Student: The target is the bacterial endoribonuclease YbeY: MSLNFHFVTEYSDWDDKTLERIAHRVANVTNESIDLPENANVAVLLCDDAKIQSLNKKFRGNPHPTNILSWPNKNLVADMPGQKPKLASDPDLGNIAIAYQLCFAEADSAHIALNDYLAHLLVHGTLHLLGYDHIEDTDAVIMETIEIDILAKLGISDPYTVGGQRR

The starting binder is: QEFKLSKKYKNIIVNRFDELIDLLEKDDEDEEDEEEIKELLSWIATQANIFGHDPIYKFLKEEFDDEDIIEKIFKKVKNFKLKFVI

Predicted starting complex, target first:
Amino acid sequence: MSLNFHFVTEYSDWDDKTLERIAHRVANVTNESIDLPENANVAVLLCDDAKIQSLNKKFRGNPHPTNILSWPNKNLVADMPGQKPKLASDPDLGNIAIAYQLCFAEADSAHIALNDYLAHLLVHGTLHLLGYDHIEDTDAVIMETIEIDILAKLGISDPYTVGGQRR
Amino acid sequence: QEFKLSKKYKNIIVNRFDELIDLLEKDDEDEEDEEEIKELLSWIATQANIFGHDPIYKFLKEEFDDEDIIEKIFKKVKNFKLKFVI
């Protein structure tokens, strides 16, 4: 069973070997931590602020840039707050877009290694594709707990101890 | 610009597009078929907006012999309203 990240780089300083290493580690730990369909796929666009701002406006009506956008292929969100998302049967989980410039700036501001910040965004976006969200407080605790557990297994400190943001 | 997705993900796009063609060519479309068509159109529209309409369109024209159905589908995709969850 495997999770596969498929990158398209429109804008970033990450080379392909670094992306493959990060993605492989994230995929292995995520697969150990949550239920995934066999041969799950996530497509990831690495883009600039202008591109992600355009996508955010087009898809959400929001004219501001954001660090990450997620497009689930299926709506797996549970019917009731505090419940586990529906199980994914389709291995094509969906799409993620990440703004490299915002990612770099936010990692720098938080004193987090850029590669660790990318790993966090991949975990975060993948959980959204699986139907986790943070609209209700009970759902946010569930999602953040899973994120913290996965990141700890990657050797990455808890992003929610001081000033963490939910997306 | 060259379409840079992995071969595996390109095959996923081709398979989804093939499913859509099969549904559109079906004689007895029911309500479930209509909903699946909308889901597939929404998915293709999402890919085209993320990765670019022209790269996706050119890629699909190379993969499928029936250029008329590709052009028909892409007219729908270009104006299709999208669902989104973050």
């Amino acid at each position: 069973m495997s999770l596969n990240f498929h990158f398209v780089t429109e804008y970033s300083d990450w080379d392909d070997k670094t992306l493959e290493r990060i993605a492989h580690r994230v995929a292995n730990v995520t697969n150990e931590s949550i239920d995934l369909p066999e041969n799950a796929n996530v497509a990831v666009l690495l883009c600039d602020d202008a591109k992600i701002q355009s996508l955010n406006k087009k898809f959400r009506g929001n004219p501001h840039p954001t660090n990450i956008l997620s497009w689930p292929n299926k709506n797996l969100v549970a019917d009731m707050p505090g419940q586990k998302p529906k199980l994914a049967s389709d291995p094509d989980l969906g799409n993620i877009a990440i703004a490299y410039q915002l990612c770099f700036a936010e990692a720098d501001s938080a004193h987090i290694a850029l590669n660790d910040y990318l790993a966090h965004l991949l975990v975060h976006g993948t959980l959204h594709l699986l139907g986790y969200d943070h609209i209700e407080d009970t759902d946010a605790v569930i999602m953040e707990t899973i994120e913290i557990d996965i990141l700890a297994k990657l050797g990455i400190s808890d992003p929610y101890t001081v000033g963490g943001q939910r997306r | 610009q060259e379409f840079k997705l992995s071969k595996k993900y390109k095959n996923i796009i081709v398979n989804r597009f093939d499913e859509l063609i099969d549904l559109l060519e079906k004689d007895d479309e029911d309500e479930e078929d209509e909903e699946e068509i909308k889901e597939l159109l929404s998915w293709i529209a999402t890919q085209a907006n993320i990765f670019g309409h022209d790269p996706i369109y050119k890629f699909l024209k190379e993969e499928f012999d029936d250029e008329d159905i590709i052009e028909k589908i892409f007219k729908k995709v270009k104006n299709f309203k999208l669902k989104f969850v973050i």

Tutor: Every structure and binding effect we discuss is computed, and none is measured.

Student: Binder K4, in a loop, only grazes the target's F7 and V8. What consequence does K4Y have for binding?

Tutor: Predicted binding becomes weaker, so the starting design remains the incumbent. The tyrosine just brushes V8, and its ring finds nothing substantial to pack against. Elsewhere, binder I12 loses the target's D92 while binder R16 and K83 gain contacts, so the cause of the loss is unclear.

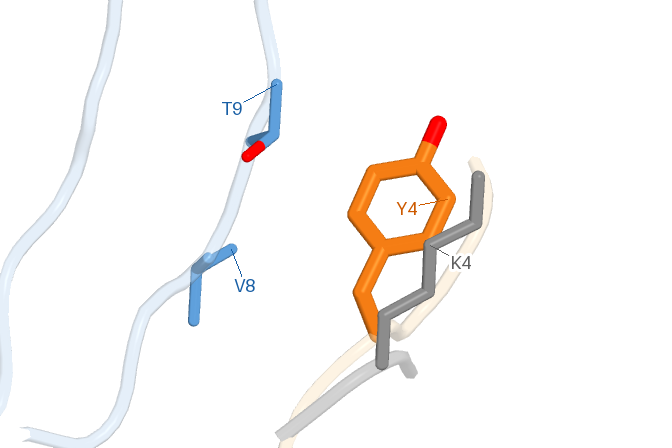
K4Y is shown with the old side chain in gray, the new one in orange, and target residues V8 and T9 in blue. Throughout, dashed lines are the polar contacts of just the one model drawn; the text goes by what most predictions agree on, which may be fewer bonds.

Student: I86, the binder's last residue, lightly touches the target's R60, I68, L69, S70 and H128. What's the verdict on I86L?

Tutor: Indifferent: no real change is predicted, and the incumbent stays. Leucine rests against the target's S70. It matches isoleucine in size and hydrophobicity, which may be all this loosely held end needs.

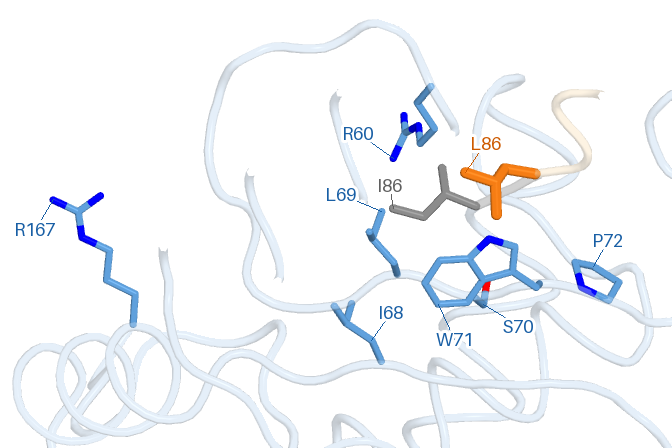
I86L is shown with target residues including R60, I68, L69 and S70.

Student: I12, in the binder's first helix, lies against the target's N41 and D92, and binder loop residue L82 against its F59. Would I12L with L82Y be a gain or a loss?

Tutor: A predicted loss, so neither is kept. Y82 still meets F59, while L12 keeps D92 but loses N41. Leucine's different branching may fit less well, though the bulkier tyrosine could also be responsible.

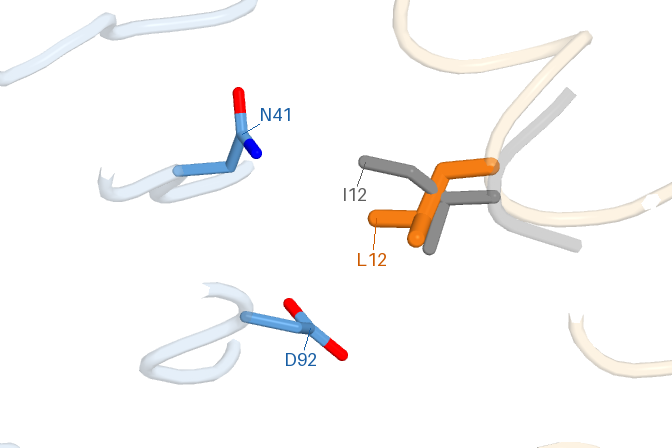
I12L is shown with target residues N41 and D92.

Student: Q47, in the binder's second helix, hydrogen-bonds to the target's N95. What does Q47I do to binding?

Tutor: Modelled binding weakens, and the edit is dropped. Isoleucine has no polar group on its side chain and hardly reaches N95. Binder Y9 picks up a hydrogen bond to N95, but that apparently does not replace the glutamine's contribution.

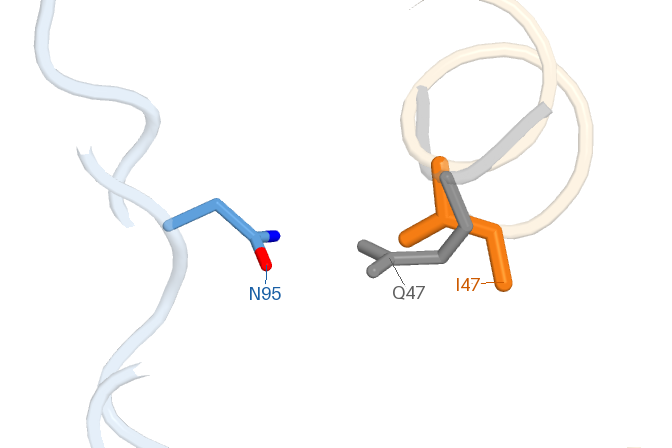
Q47I is shown with target residue N95.

Student: Binder loop residue S6 hydrogen-bonds to the target's H6, and F51, in the second helix, sits on the target's V8 and L45. What's the verdict on S6D with F51A?

Tutor: Strongly unfavorable in the prediction, and both are discarded. The binder has no reliable placement, so there are no new contacts to read. Removing a ring from a hydrophobic patch on the target's strands is a plausible cause, but the new charge at position 6 may also matter.

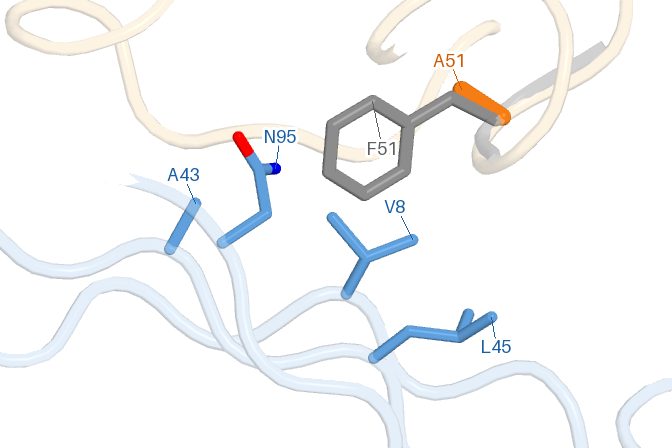
F51A is shown with target residues V8, A43, L45 and N95.

Student: Binder I50, also in the second helix, nestles against the target's L45, W71 and N95, with a backbone hydrogen bond to its K51. Binder loop residue F84 contacts the target's F59, R60 and W71. Are I50K and F84M together a gain or a loss?

Tutor: A large predicted loss, with no trustworthy binding arrangement, so the incumbent stands. Lysine would bring a charge between hydrophobic side chains, which is usually costly. Methionine also removes an aromatic ring, so the blame cannot be assigned.

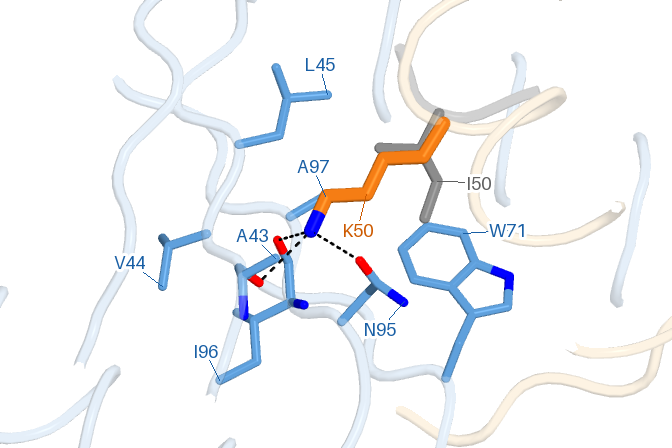
I50K is shown with target residues including L45, W71 and N95.

Student: Binder K8, in the first helix, leans on the target's H6, and I50 has the contacts just described. What consequence does K8R with I50F have?

Tutor: Predicted binding becomes much weaker, and neither is kept. Yet R8 adds a hydrogen bond to the target's N4, and F50 keeps its partners while reaching the target's I96 and A97. Meanwhile binder F51 loses L45, and I12 loses D92. The larger ring may displace its neighbor, though this variant does not isolate it. Extra contacts need not mean a better fit.

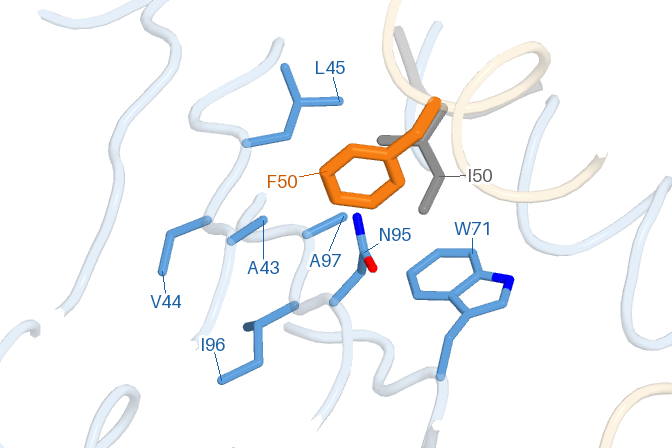
I50F is shown with target residues including L45, W71, N95, I96 and A97.

Student: W43, in the binder's second helix, skims the target's N73. What's the verdict on W43F?

Tutor: Indifferent, with computed binding about level and the incumbent unchanged. Phenylalanine skims N73 too, suggesting that tryptophan's larger ring adds little here.

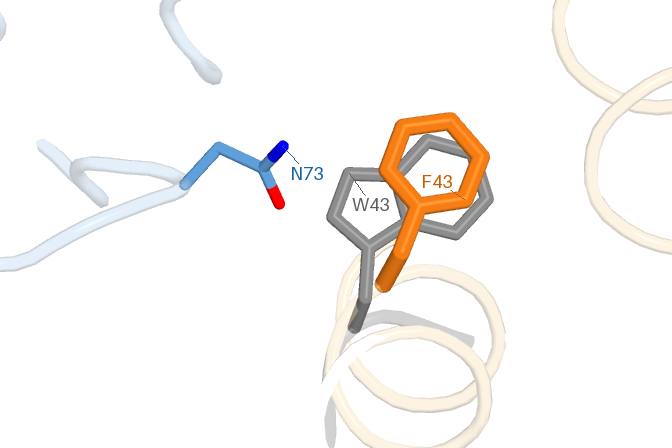
W43F is shown with target residue N73.

Student: Back to binder K8, which rests on the target's H6. Would K8A be a gain or a loss?

Tutor: Neither, by the prediction, so lysine stays. Alanine scarcely touches H6, and binder L82 gains a contact with the target's K58. The long, charged side chain at position 8 seems dispensable.

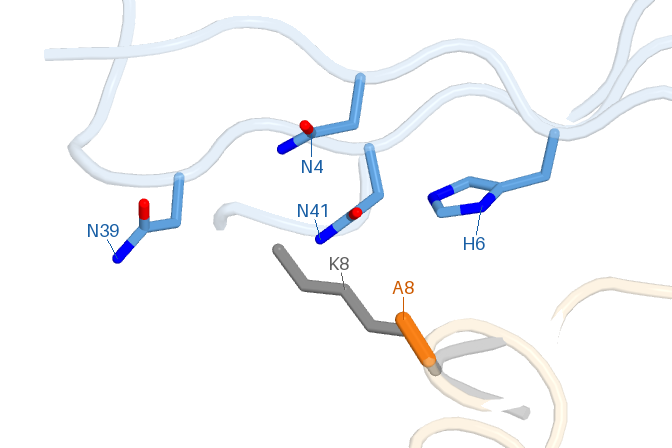
K8A is shown with target residues N4, H6, N39 and N41.

Student: Binder L82 touches the target's F59, and I86 has only its light contacts around the target's S70. What do L82I and I86L together do to binding?

Tutor: Essentially nothing in the model, and the incumbent holds. I82 still meets F59. L86 forms a backbone-to-backbone hydrogen bond with S70 and contacts the target's P72 and H128, while binder I12 loses D92. The tail apparently can rearrange without a net benefit.

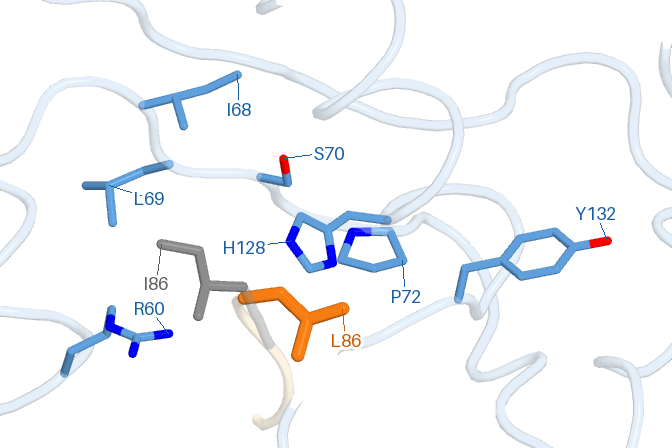
I86L is shown with target residues including S70, P72 and H128.

Student: In the binder's second helix, E39 has no lasting target contact, and T46 lies against the target's F59 and W71. What's the verdict on E39H with T46F?

Tutor: Very unfavorable: predicted binding is far weaker, with no dependable pose, and both are dropped. Phenylalanine may be too big for the space threonine occupies beside those rings, though an effect of E39H cannot be excluded.

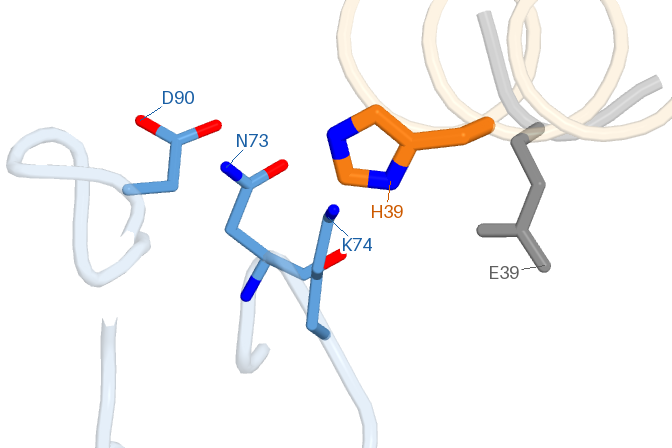
E39H is shown with target residues N73, K74 and D90.

Student: R16, in the binder's first helix, forms salt bridges with the target's D90 and D92, and binder F84 contacts the target's F59, R60 and W71. Would R16K with F84P be a gain or a loss?

Tutor: A predicted gain, and this variant becomes the incumbent. K16 retains both salt bridges and lies against D92. P84 keeps the old partners, adds the target's L69, and makes a backbone hydrogen bond to R60. Nearby, binder L82 trades its F59 contact for a backbone hydrogen bond to W71, and binder N49 loses a hydrogen bond to the target's K58. Proline restricts the backbone and may hold the tail in a shape that suits the target, but the two edits share the credit.

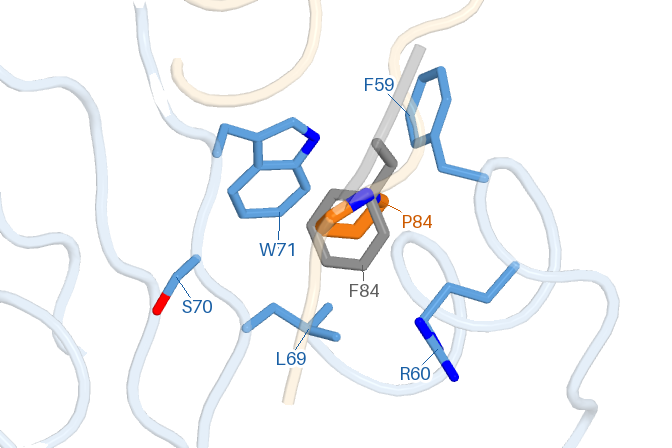
F84P is shown with target residues F59, R60, L69, S70 and W71.

Student: In this incumbent, binder Q47 still bonds to the target's N95, and P84 has those new contacts. What consequence does Q47M with P84F have?

Tutor: Computed binding becomes weaker, so Q47 and P84 stay. Methionine makes no steady contact, and F84 only grazes the target's S70, W71 and P72. Binder L82 also loses its backbone bond to W71. This fits a role for proline in seating the tail, but replacing Q47 has already hurt by itself, so proline's share is uncertain.

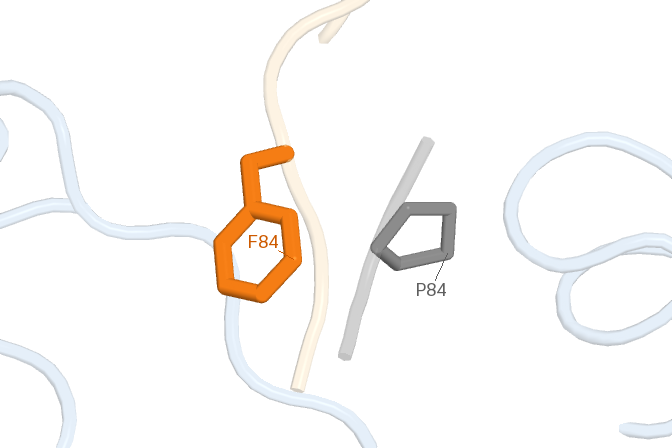
P84F is shown with the old binder laid onto the new pose and no target residue close enough to be drawn.

Student: Binder W43 now rests on the target's N73. Binder V85, in the tail, pairs backbone to backbone with the target's S70 and lies against S70 and H128. What's the verdict on W43M with V85K?

Tutor: Indifferent, as modelled, and neither is adopted. M43 still touches N73. K85 keeps the backbone bond and H128, shifts its packing from S70 to the target's P72, and forms a salt bridge with the target's D133. Elsewhere, binder Y9 gains contacts and K16 loses its bridge to D92, so gains and losses may cancel.

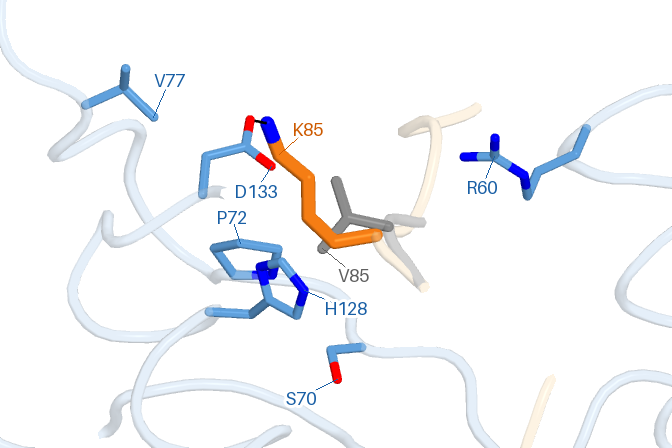
V85K is shown with target residues including S70, P72, H128 and D133.

Student: N49, in the binder's second helix, now contacts just the target's F59. Would N49Y be a gain or a loss?

Tutor: A gain in predicted binding, making this the incumbent, with K16 and P84 retained. Tyrosine lies against both K58 and F59 on a target helix. Its broad ring probably covers the lysine's hydrocarbon stem and the neighboring aromatic better than a small amide can. Binder L82 also settles against the target's F59 and W71, giving up its backbone bond to W71.

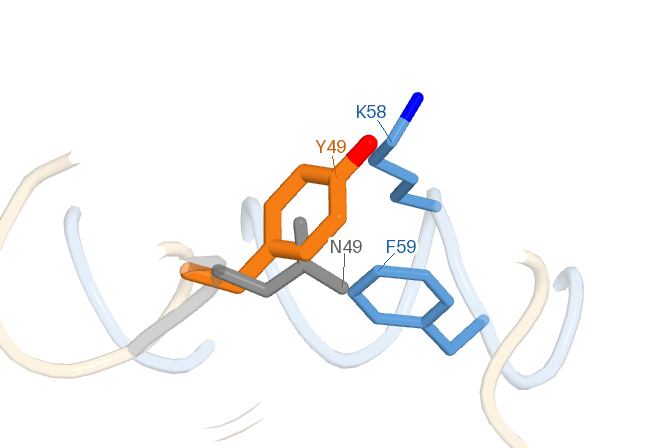
N49Y is shown with target residues K58 and F59.

Student: Binder I86 now touches the target's R60 and T66, with backbone hydrogen bonds to its H128 and H134. What does I86V do to binding?

Tutor: Predicted binding is about unchanged, so isoleucine stays. The shorter valine loses T66 but keeps R60 and both hydrogen bonds. The backbone may matter more here than the exact side chain.

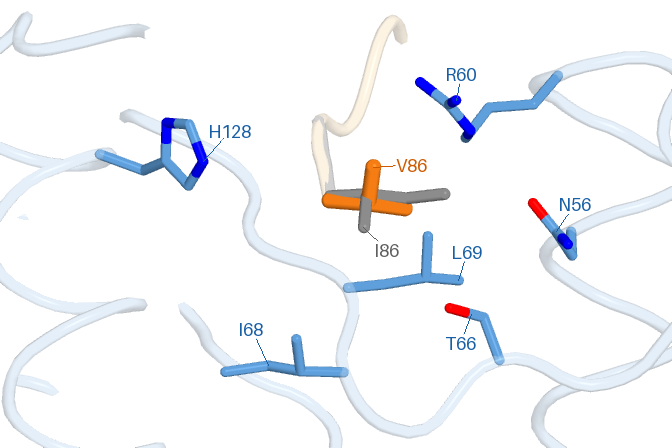
I86V is shown with target residues including R60, T66 and H128.

Student: Binder V85 still has its backbone bond to the target's S70 and its packing against S70 and H128. What's the verdict on V85K alone?

Tutor: Unfavorable: modelled binding is weaker, and valine stays. Lysine again keeps the backbone bond and H128, swaps S70 packing for P72, and bridges to the target's D133. An exposed salt bridge may not repay the loss of valine's compact fit. The earlier neutral result includes W43M and lacks Y49, and the contacts do not explain the difference.

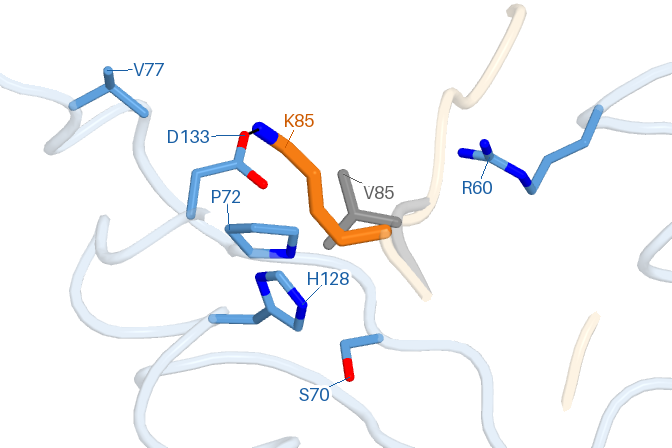
V85K is shown with target residues including S70, P72, H128 and D133.

Student: Which design is best overall?

Tutor: The one carrying R16K, F84P and N49Y. It is predicted to bind far better than the start, with a confidently modelled interface. Its sequence is: QEFKLSKKYKNIIVNKFDELIDLLEKDDEDEEDEEEIKELLSWIATQAYIFGHDPIYKFLKEEFDDEDIIEKIFKKVKNFKLKPVI

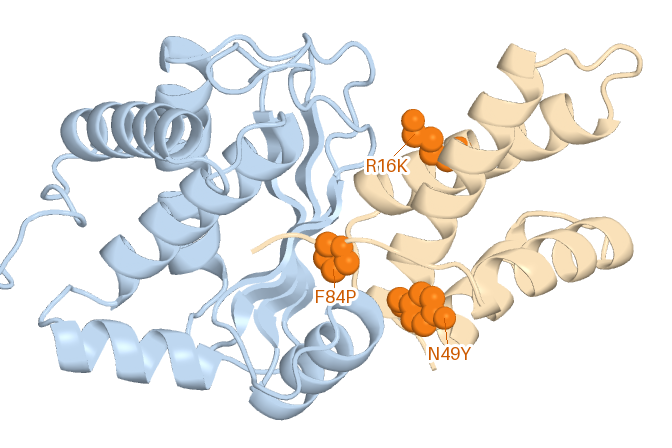
The final complex is shown with the target in pale blue, the binder in pale orange, and side chains that differ from the start as orange spheres.

Student: So what does this target want from a binder?

Tutor: The predictions favor a closely fitted second helix: small T46 beside the target's W71, hydrophobic I50 and F51 over its L45, a hydrogen-bonding Q47 for its N95, and aromatic Y49 against its K58 and F59. In the first helix, they favor keeping I12 against the target's N41 and a positive charge at 16 facing its D90 and D92. In the tail, they favor aliphatic L82, P84 and compact V85, with backbone hydrogen bonds to the target's R60, S70, H128 and H134. The support for K16 and P84 is joint.

Binder positions 8, 43 and 86 tolerate K8A, W43F, and leucine or valine, respectively. The predictions argue against tyrosine at 4, nonpolar replacements at 47 and lysine at 85. They also suggest avoiding bulk at 46, bulk or charge at 50, and loss of the ring at 51, although each of those warnings comes from paired edits.